User: The target is a carrier domain-containing protein from Gammaproteobacteria, and the binder is a nanobody, with each chain numbered sequentially.

Target: MTQLNAILVANKIKEIISERLDLDIPISGINETAGLASEVGVDSIGFIELKFQCEEEFKIQIDEEEFVPEHFFSVHTLSSFIIEKSGALQQ

Starting nanobody: QVQLVESGGGLVQAGGSLRLSCAASGSDLSKDVVGWYRQAPGKQRELVAAIFSKIPDIYADSVKGRFTLSRDNAKNTVYLQMNSLKPEDTAVYYCNVGFLEQYWGQGTQVTVSS

A model of the two together, with the target as the first chain:
Amino acid sequence: MTQLNAILVANKIKEIISERLDLDIPISGINETAGLASEVGVDSIGFIELKFQCEEEFKIQIDEEEFVPEHFFSVHTLSSFIIEKSGALQQ
Amino acid sequence: QVQLVESGGGLVQAGGSLRLSCAASGSDLSKDVVGWYRQAPGKQRELVAAIFSKIPDIYADSVKGRFTLSRDNAKNTVYLQMNSLKPEDTAVYYCNVGFLEQYWGQGTQVTVSS
Repeated sequence: MTQLNAILVANKIKEIISERLDLDIPISGINETAGLASEVGVDSIGFIELKFQCEEEFKIQIDEEEFVPEHFFSVHTLSSFIIEKSGALQQ
Repeated sequence: QVQLVESGGGLVQAGGSLRLSCAASGSDLSKDVVGWYRQAPGKQRELVAAIFSKIPDIYADSVKGRFTLSRDNAKNTVYLQMNSLKPEDTAVYYCNVGFLEQYWGQGTQVTVSS
């Protein structure tokens, strides 16, 4: 259950990065553990857009104190954060 | 202004060990994700390991069990202990920090001879 939700969330994040951040990278080229800034090439404008797209897609609010490198390092860390933020009902 | 200085590289025989250091000024590494990357000739830069404040460290599959991250917050320094080195580990190693702005060190050469 939790692993299936993580897969779906991670895939949606890759879709946002590939299609909505004006990056020329296919979904298949985004490694889940790759550094989004250091390897994938998301810049500061891209991170702000990624934050807003995730809020819209997953119906969450990402507070200023949560917009930090530990959460946004990779697709993996971001999906884990989103799942935890969405609440304990995710089993 | 954030500055990163790597050190500890050099020439070592296969099976040997090296410890790389990444010392920072102008930033508090204890609150950042610190990544070690490497780039071998003719290859793309790849993540080797990343140390986090609240979650488990990440290691590339090729280095798991051989490389270990540690942190000395008093010295604002992150270490990469590299054991059982192989010729395939030959590369320039870079430390990286940052989120909205990226900072890289100058790199330190690691050469593992057979």

Advisor: All structures and outcomes here are computed predictions, and real binding may differ.

User: Is the design with binder mutations F52→R, N96→E and L100→N a weaker or stronger partner for the target?

Advisor: Weaker, the prediction suggests, so the starting sequence remains the working design. CDR2 trades an aromatic ring for a positive charge, while CDR3 gains an acid and loses a hydrophobic side chain. Neither nanobody is placed reliably on the target, so contacts cannot explain the difference.

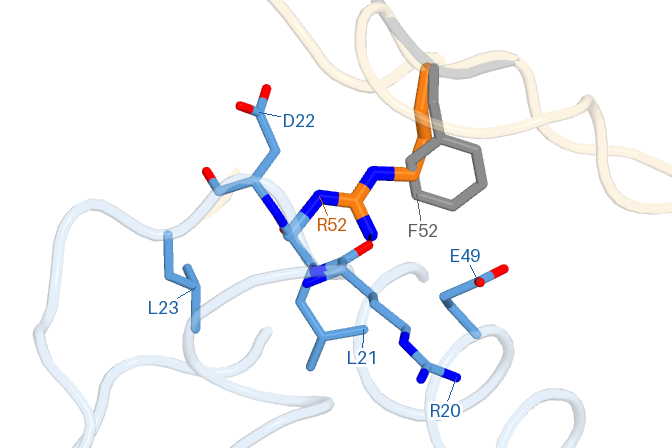
Binder mutation F52→R is overlaid near target R20, L21, D22, L23 and E49, with the old side chain gray, the new one orange and target residues blue. Each close-up shows one of several predicted models, with close polar atoms joined by dashes; the discussion ignores those that don't recur across predictions.

User: True or false: with F52→Y, the nanobody no longer binds as well as the working design.

Advisor: True, it is predicted to bind less well, and F52 stays. Tyrosine adds only a polar hydroxyl to this CDR2 ring, but with both placements uncertain, what that group meets is unknown.

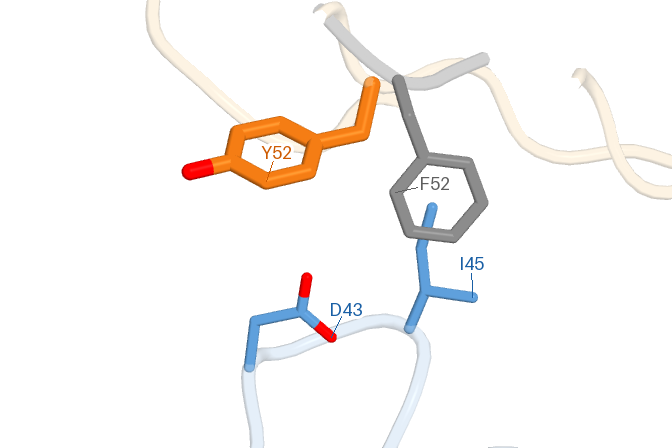
F52→Y is shown near target D43 and I45, with the old binder laid onto the new pose.

User: Could you check whether F52→Y together with E101→R gives the target a stronger partner?

Advisor: No, a weaker one is expected, so neither is kept. The tyrosine now comes with a negative-to-positive switch in CDR3. There is still no dependable binding geometry from which to read a cause.

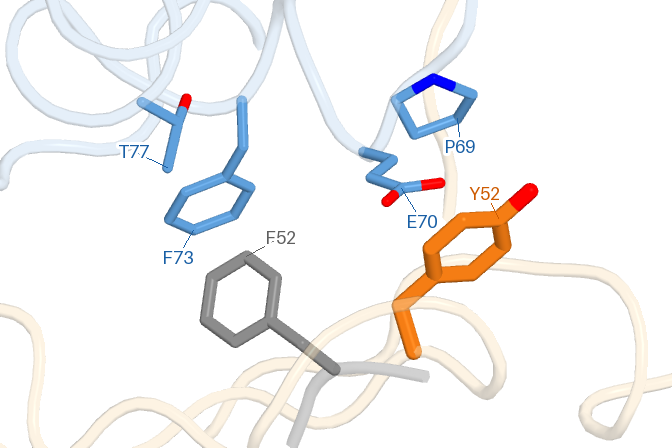
F52→Y is shown with target P69, E70, F73 and T77.

User: Is it correct to say that the design with D32→R and V33→L outperforms the working design?

Advisor: No, it underperforms in the prediction and is set aside. These CDR1 neighbors reverse a charge and enlarge a hydrophobic side chain. The complex remains too uncertain to show why the pair does worse.

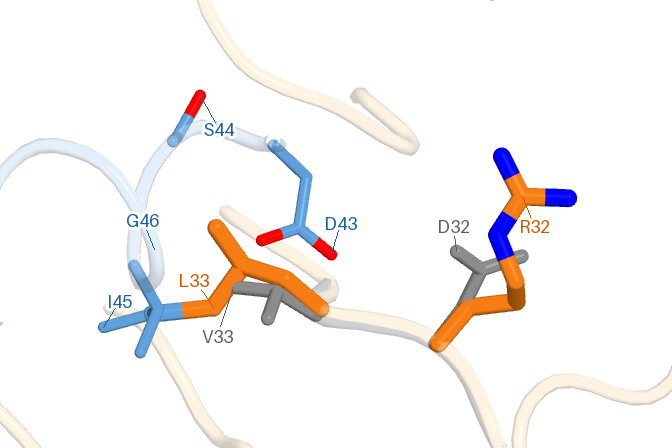
V33→L and D32→R are overlaid near target D43, S44, I45 and G46.

User: Give me a call on L100→V: keep, cut, or indifferent?

Advisor: Cut; predicted binding worsens. Valine is shorter than leucine and branches closer to the backbone. This CDR3 position may need more reach, although no trustworthy contacts support that inference.

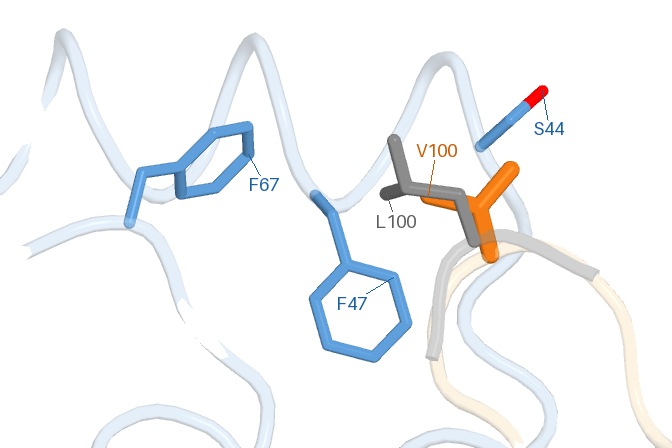
L100→V is shown with target S44, F47 and F67.

User: Does L100→F disrupt the binder's association with the target?

Advisor: No, modelled association is about the same. A larger, aromatic side chain here is tolerated, but alone it does not settle the nanobody into a definite position. The starting sequence is still the working design.

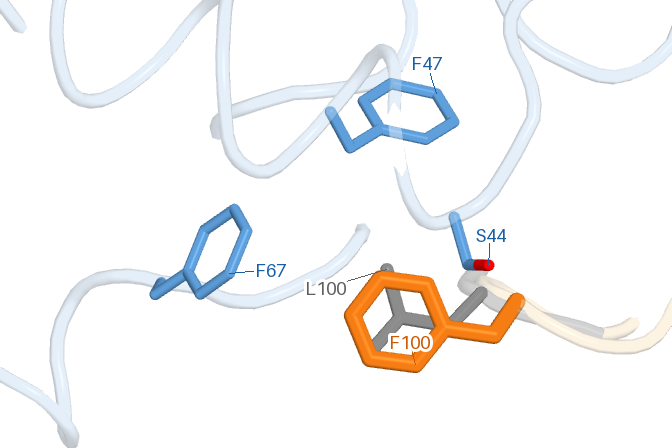
L100→F is shown with target S44, F47 and F67.

User: Is the design combining I55→M, F99→M and L100→F a weaker or stronger partner?

Advisor: Stronger, by prediction, and it becomes the working design. A credible interface now emerges where none could be assigned before. In CDR3, M99 nestles among target F47, F67, V68, P69 and F72, while F100 lies against target S44, F47 and F67. In CDR2, M55 rests on target E70 and T77 and makes a backbone hydrogen bond to E70.

Flexible, unbranched methionine may adapt to these surfaces better than isoleucine or a rigid ring. Since L100→F alone changes little, the gain seems to need at least one methionine, but their shares cannot be separated.

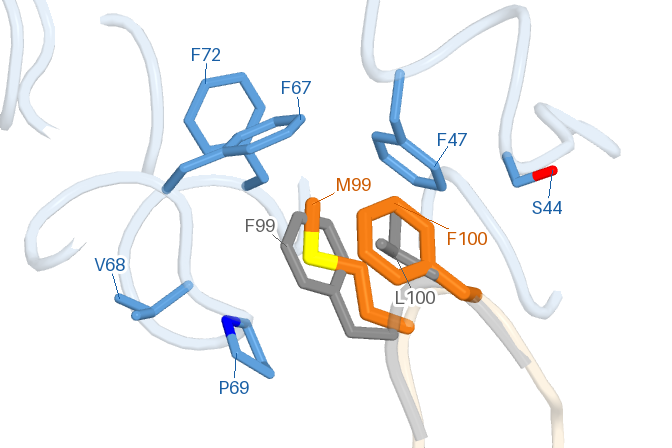
F99→M and L100→F are shown with target S44, F47, F67, V68, P69 and F72.

User: True or false: with D32→N and M55→I, the nanobody no longer binds as well as the working design.

Advisor: True, computed binding is weaker, so both are dropped. In the working design, binder D32 touches target P69, and M55 engages target E70 and T77. With the acid neutralized and isoleucine restored, the placement becomes uncertain again. That fits a useful role for M55, though the change at 32 could also be responsible.

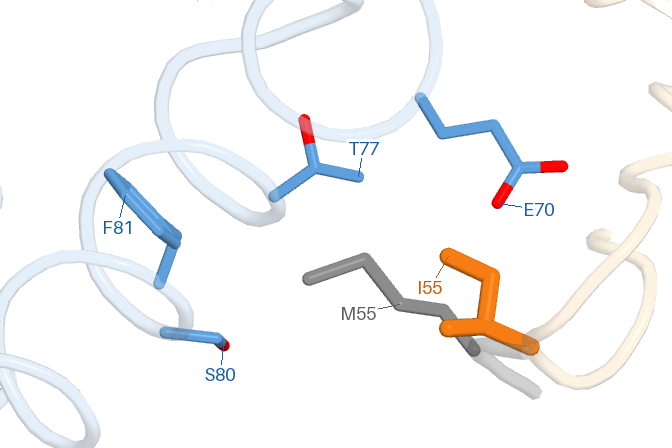
M55→I is shown with target E70, T77, S80 and F81.

User: Could you check whether D32→N with F52→R gives the target a stronger partner?

Advisor: No, a far weaker one is predicted, and the working design stands. Binder F52 lies against target E70, F73 and T77, near the contact between binder D32 and target P69. Arginine might seem a natural partner for E70, yet this design has no reliable placement. Losing the ring's packing is a plausible cause, but D32→N prevents a clean attribution.

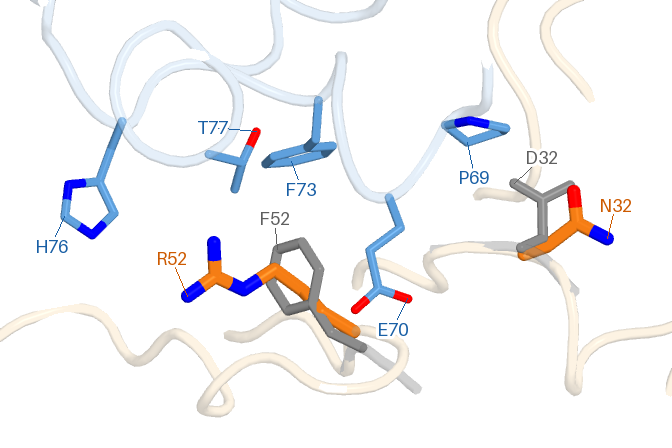
F52→R and D32→N are laid onto the earlier pose beside target P69, E70, F73, H76 and T77.

User: Is it correct to say that the S53→P design outperforms the working design?

Advisor: Yes, it does better in the prediction, and P53 is carried forward. Serine at this CDR2 position hydrogen-bonds to target E70 through both backbone and side chain. Proline gives up those bonds and simply sits against E70. Its ring restricts the backbone, so it may hold the loop in a shape that suits the target, outweighing the lost polar contacts.

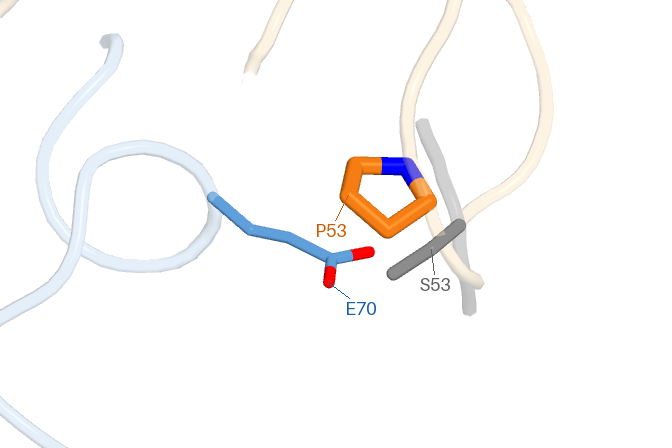
S53→P is shown with target E70.

User: What is the call on K54→I, M55→L and G98→S together: keep, cut, or indifferent?

Advisor: Cut; expected binding worsens sharply. In CDR2, K54 and M55 both make backbone hydrogen bonds to target E70, and M55 also leans on target E70 and T77. In CDR3, G98 just grazes target A37. After the mutations, no clear interface remains. Lost positive charge near E70, branching at 55 or added bulk at 98 could each contribute.

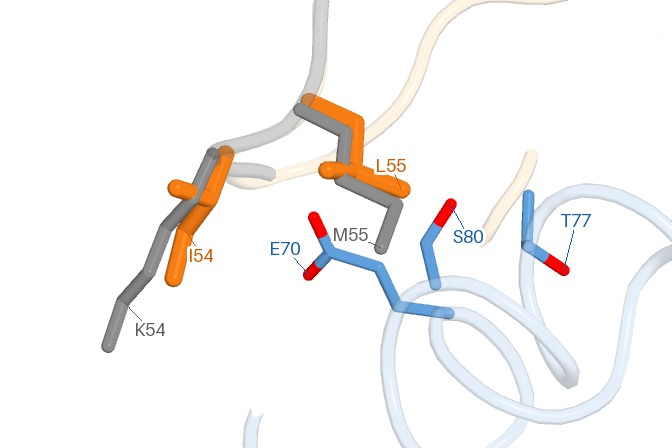
M55→L and K54→I are shown with target E70, T77 and S80.

User: Does F52→Y, made on the current working design, disrupt association?

Advisor: Yes, predicted association is severely disrupted, so F52 stays. Phenylalanine fits against target E70, F73 and T77, whereas tyrosine leaves the nanobody without a convincing position. The hydroxyl is the only difference, suggesting that it crowds the site or is buried without a hydrogen-bond partner.

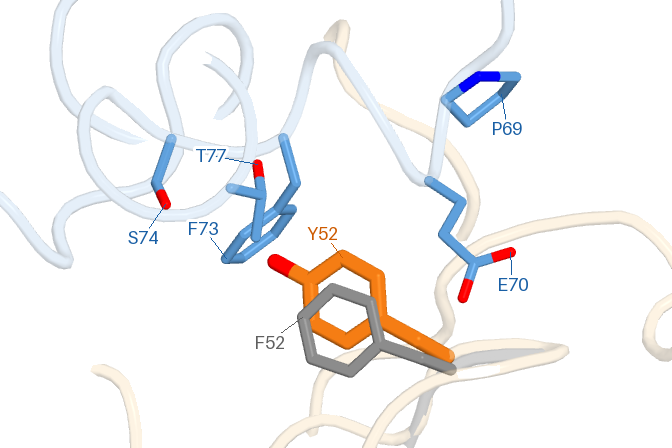
F52→Y is laid onto the earlier pose beside target P69, E70, F73, S74 and T77.

User: Is the V33→I design a weaker or stronger partner?

Advisor: Much weaker, it appears from the prediction, and V33 is retained. This CDR1 valine meets target P69, E70 and F73, while the isoleucine design cannot be placed with confidence. Isoleucine is only one methylene larger, so the likely reading is a snug fit with little room to spare.

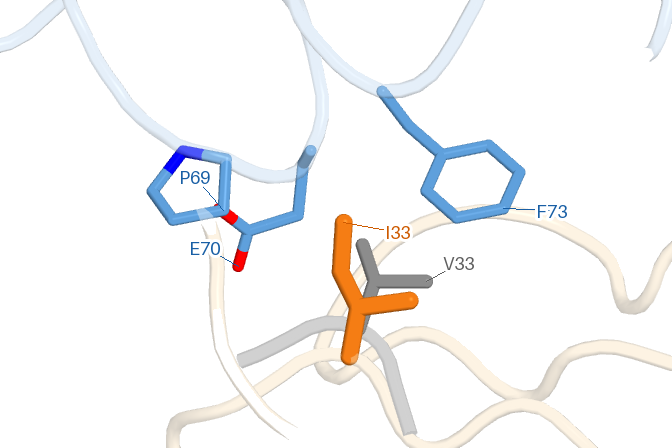
V33→I is shown with target P69, E70 and F73.

User: True or false: with D32→I, F52→H and K54→R, the nanobody no longer binds as well as the working design.

Advisor: True, it is modelled to bind far less well, and none is kept. The original residues reach target P69 from position 32, E70, F73 and T77 from 52, and E70 from 54. Their replacements have no dependable contacts. Histidine's smaller, more polar ring may suit the site poorly, but the lost acid and the bulkier arginine are also suspects.

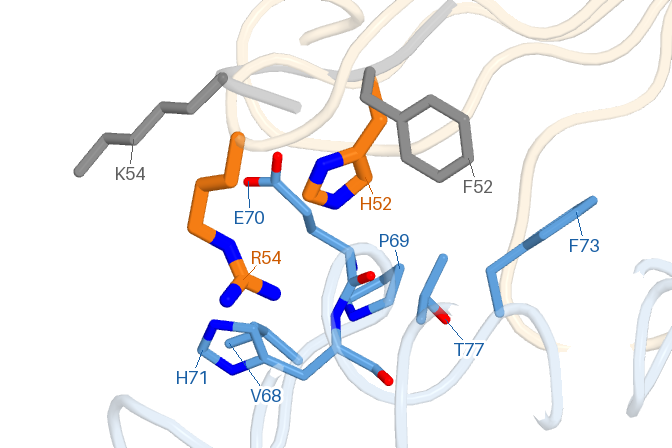
F52→H and K54→R are laid onto the earlier pose beside target V68, P69, E70, H71, F73 and T77.

User: Could you check whether F100→Y gives the target a stronger partner?

Advisor: No, the computed result is a far weaker one, so F100 remains. Its ring contacts target S44, F47 and F67, and with tyrosine the whole arrangement becomes doubtful. Although S44 could in principle accept a hydrogen bond, this largely aromatic patch seems to accommodate the added hydroxyl poorly.

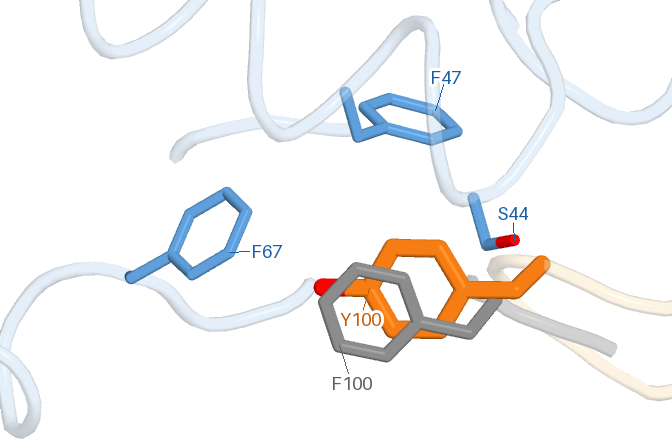
F100→Y is shown with target S44, F47 and F67.

User: Is it correct to say that the P53→L design outperforms the working design?

Advisor: No, it is predicted to underperform by a wide margin, and P53 stays. Proline rests against target E70, while leucine yields no well-defined complex. Hydrophobicity alone therefore seems insufficient here; proline's compactness or its restraint on the backbone probably matters.

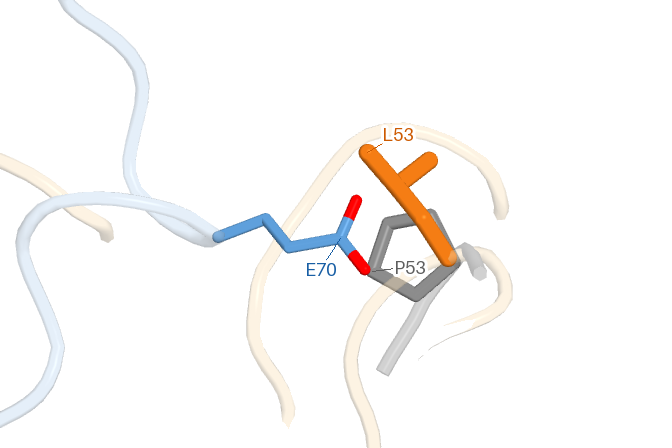
P53→L is laid onto the earlier pose beside target E70.

User: Give me a call on M99→Q: keep, cut, or indifferent?

Advisor: Cut; modelled binding worsens greatly. Glutamine keeps methionine's contacts with target F47, P69 and F72, adds F73, and hydrogen-bonds to the backbone of F72 and F73, but loses F67 and V68. Next door, binder F100 gains target V68 and P69 and leaves S44. The new hydrogen bonds apparently do not repay the altered packing and the cost of stripping water from an amide in a hydrophobic site.

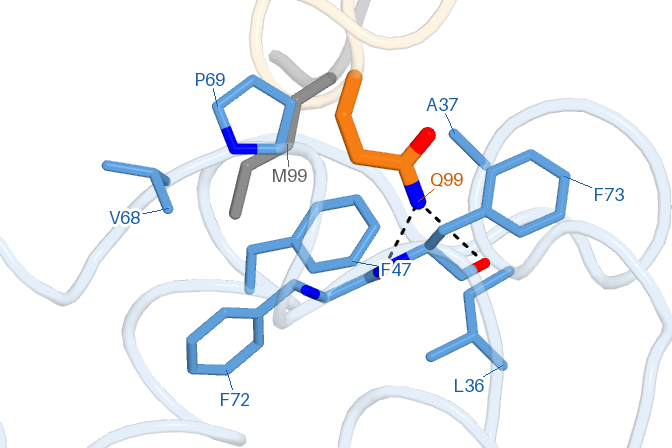
M99→Q is shown with target L36, A37, F47, V68, P69, F72 and F73.

User: Do P53→G, G98→S and Q102→K together disrupt association?

Advisor: Yes, association is expected to suffer heavily, so the working design is unchanged. Beforehand, binder P53 meets target E70, G98 brushes target A37, and Q102 in CDR3 lies against target A37 and S38. Afterwards, the placement is unreliable. Glycine may loosen CDR2, while serine adds bulk and lysine adds charge near A37, but no single mutation can be blamed.

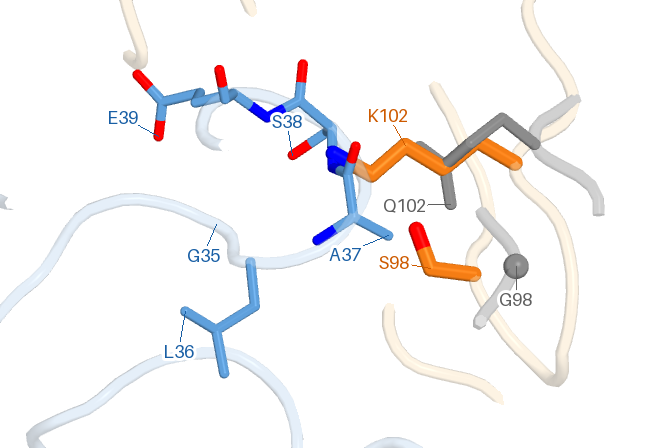
Q102→K and G98→S are laid onto the earlier pose beside target G35, L36, A37, S38 and E39.

User: Is the design with D32→E and I58→L a weaker or stronger partner?

Advisor: Stronger, according to the prediction, and both join the working design. Glutamate preserves the negative charge at 32 but only skims target P69, which aspartate contacts more fully. In CDR2, I58 hardly reaches target F73, whereas L58 settles against target T33. That new packing may help, but neither mutation is tested alone, and these modest shifts do not clearly explain the gain.

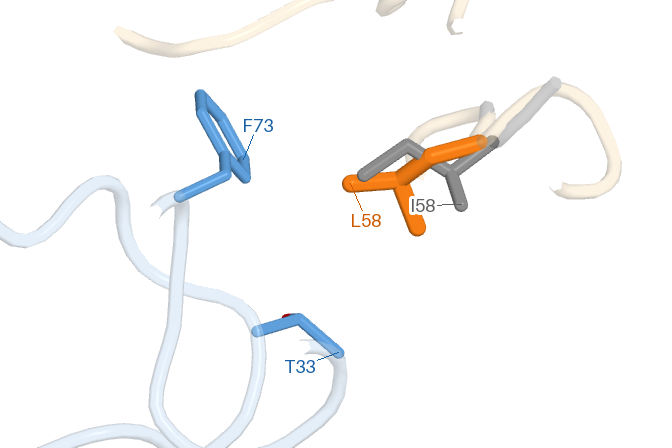
I58→L is shown with target T33 and F73.

User: Which design is best overall?

Advisor: The one carrying D32→E, S53→P, I55→M, I58→L, F99→M and L100→F. It is predicted to bind far better than the starting nanobody, with moderate confidence in its interface.

Final nanobody: QVQLVESGGGLVQAGGSLRLSCAASGSDLSKEVVGWYRQAPGKQRELVAAIFPKMPDLYADSVKGRFTLSRDNAKNTVYLQMNSLKPEDTAVYYCNVGMFEQYWGQGTQVTVSS

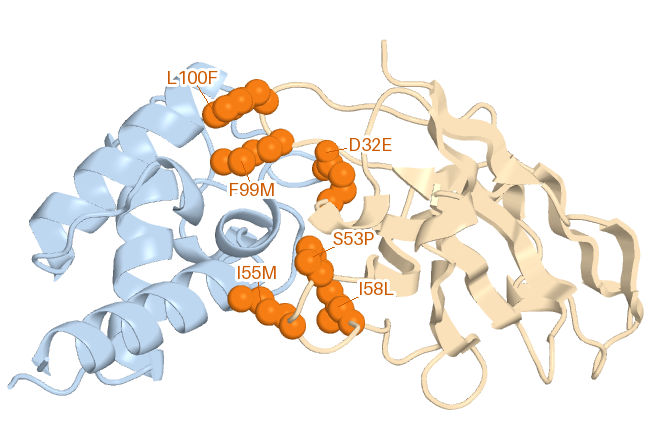
The whole final complex is shown with the target pale blue, the binder pale orange and side chains that differ from the start as orange spheres.

User: What does this target want from a binder?

Advisor: The predictions favor closely fitted, nonpolar side chains on two neighboring surfaces. CDR3 covers the hydrophobic patch around target F47, F67 and F72 with a flexible methionine at 99 and a phenylalanine at 100. The surface formed by target P69, E70, F73 and T77 takes a small valine at binder position 33 and a phenylalanine at 52. Proline is favored at 53, next to K54 and M55, which hold target E70 through backbone hydrogen bonds.

Around this core, binder L58 meets target T33, and Q102 meets target A37 and S38. The framework also takes part: binder Y37 hydrogen-bonds to target S38 and lies against S38 and E39, while binder W104 touches S38. An acid at binder position 32 is compatible with the interface, though its own contribution is never isolated.

The predictions disfavor hydroxyls on the rings at 52 and 100, extra bulk at 33, leucine in place of proline at 53, and a polar amide at 99. At these positions, shape and nonpolar packing appear to count for more than additional hydrogen bonds, and even a conservative mutation can be costly.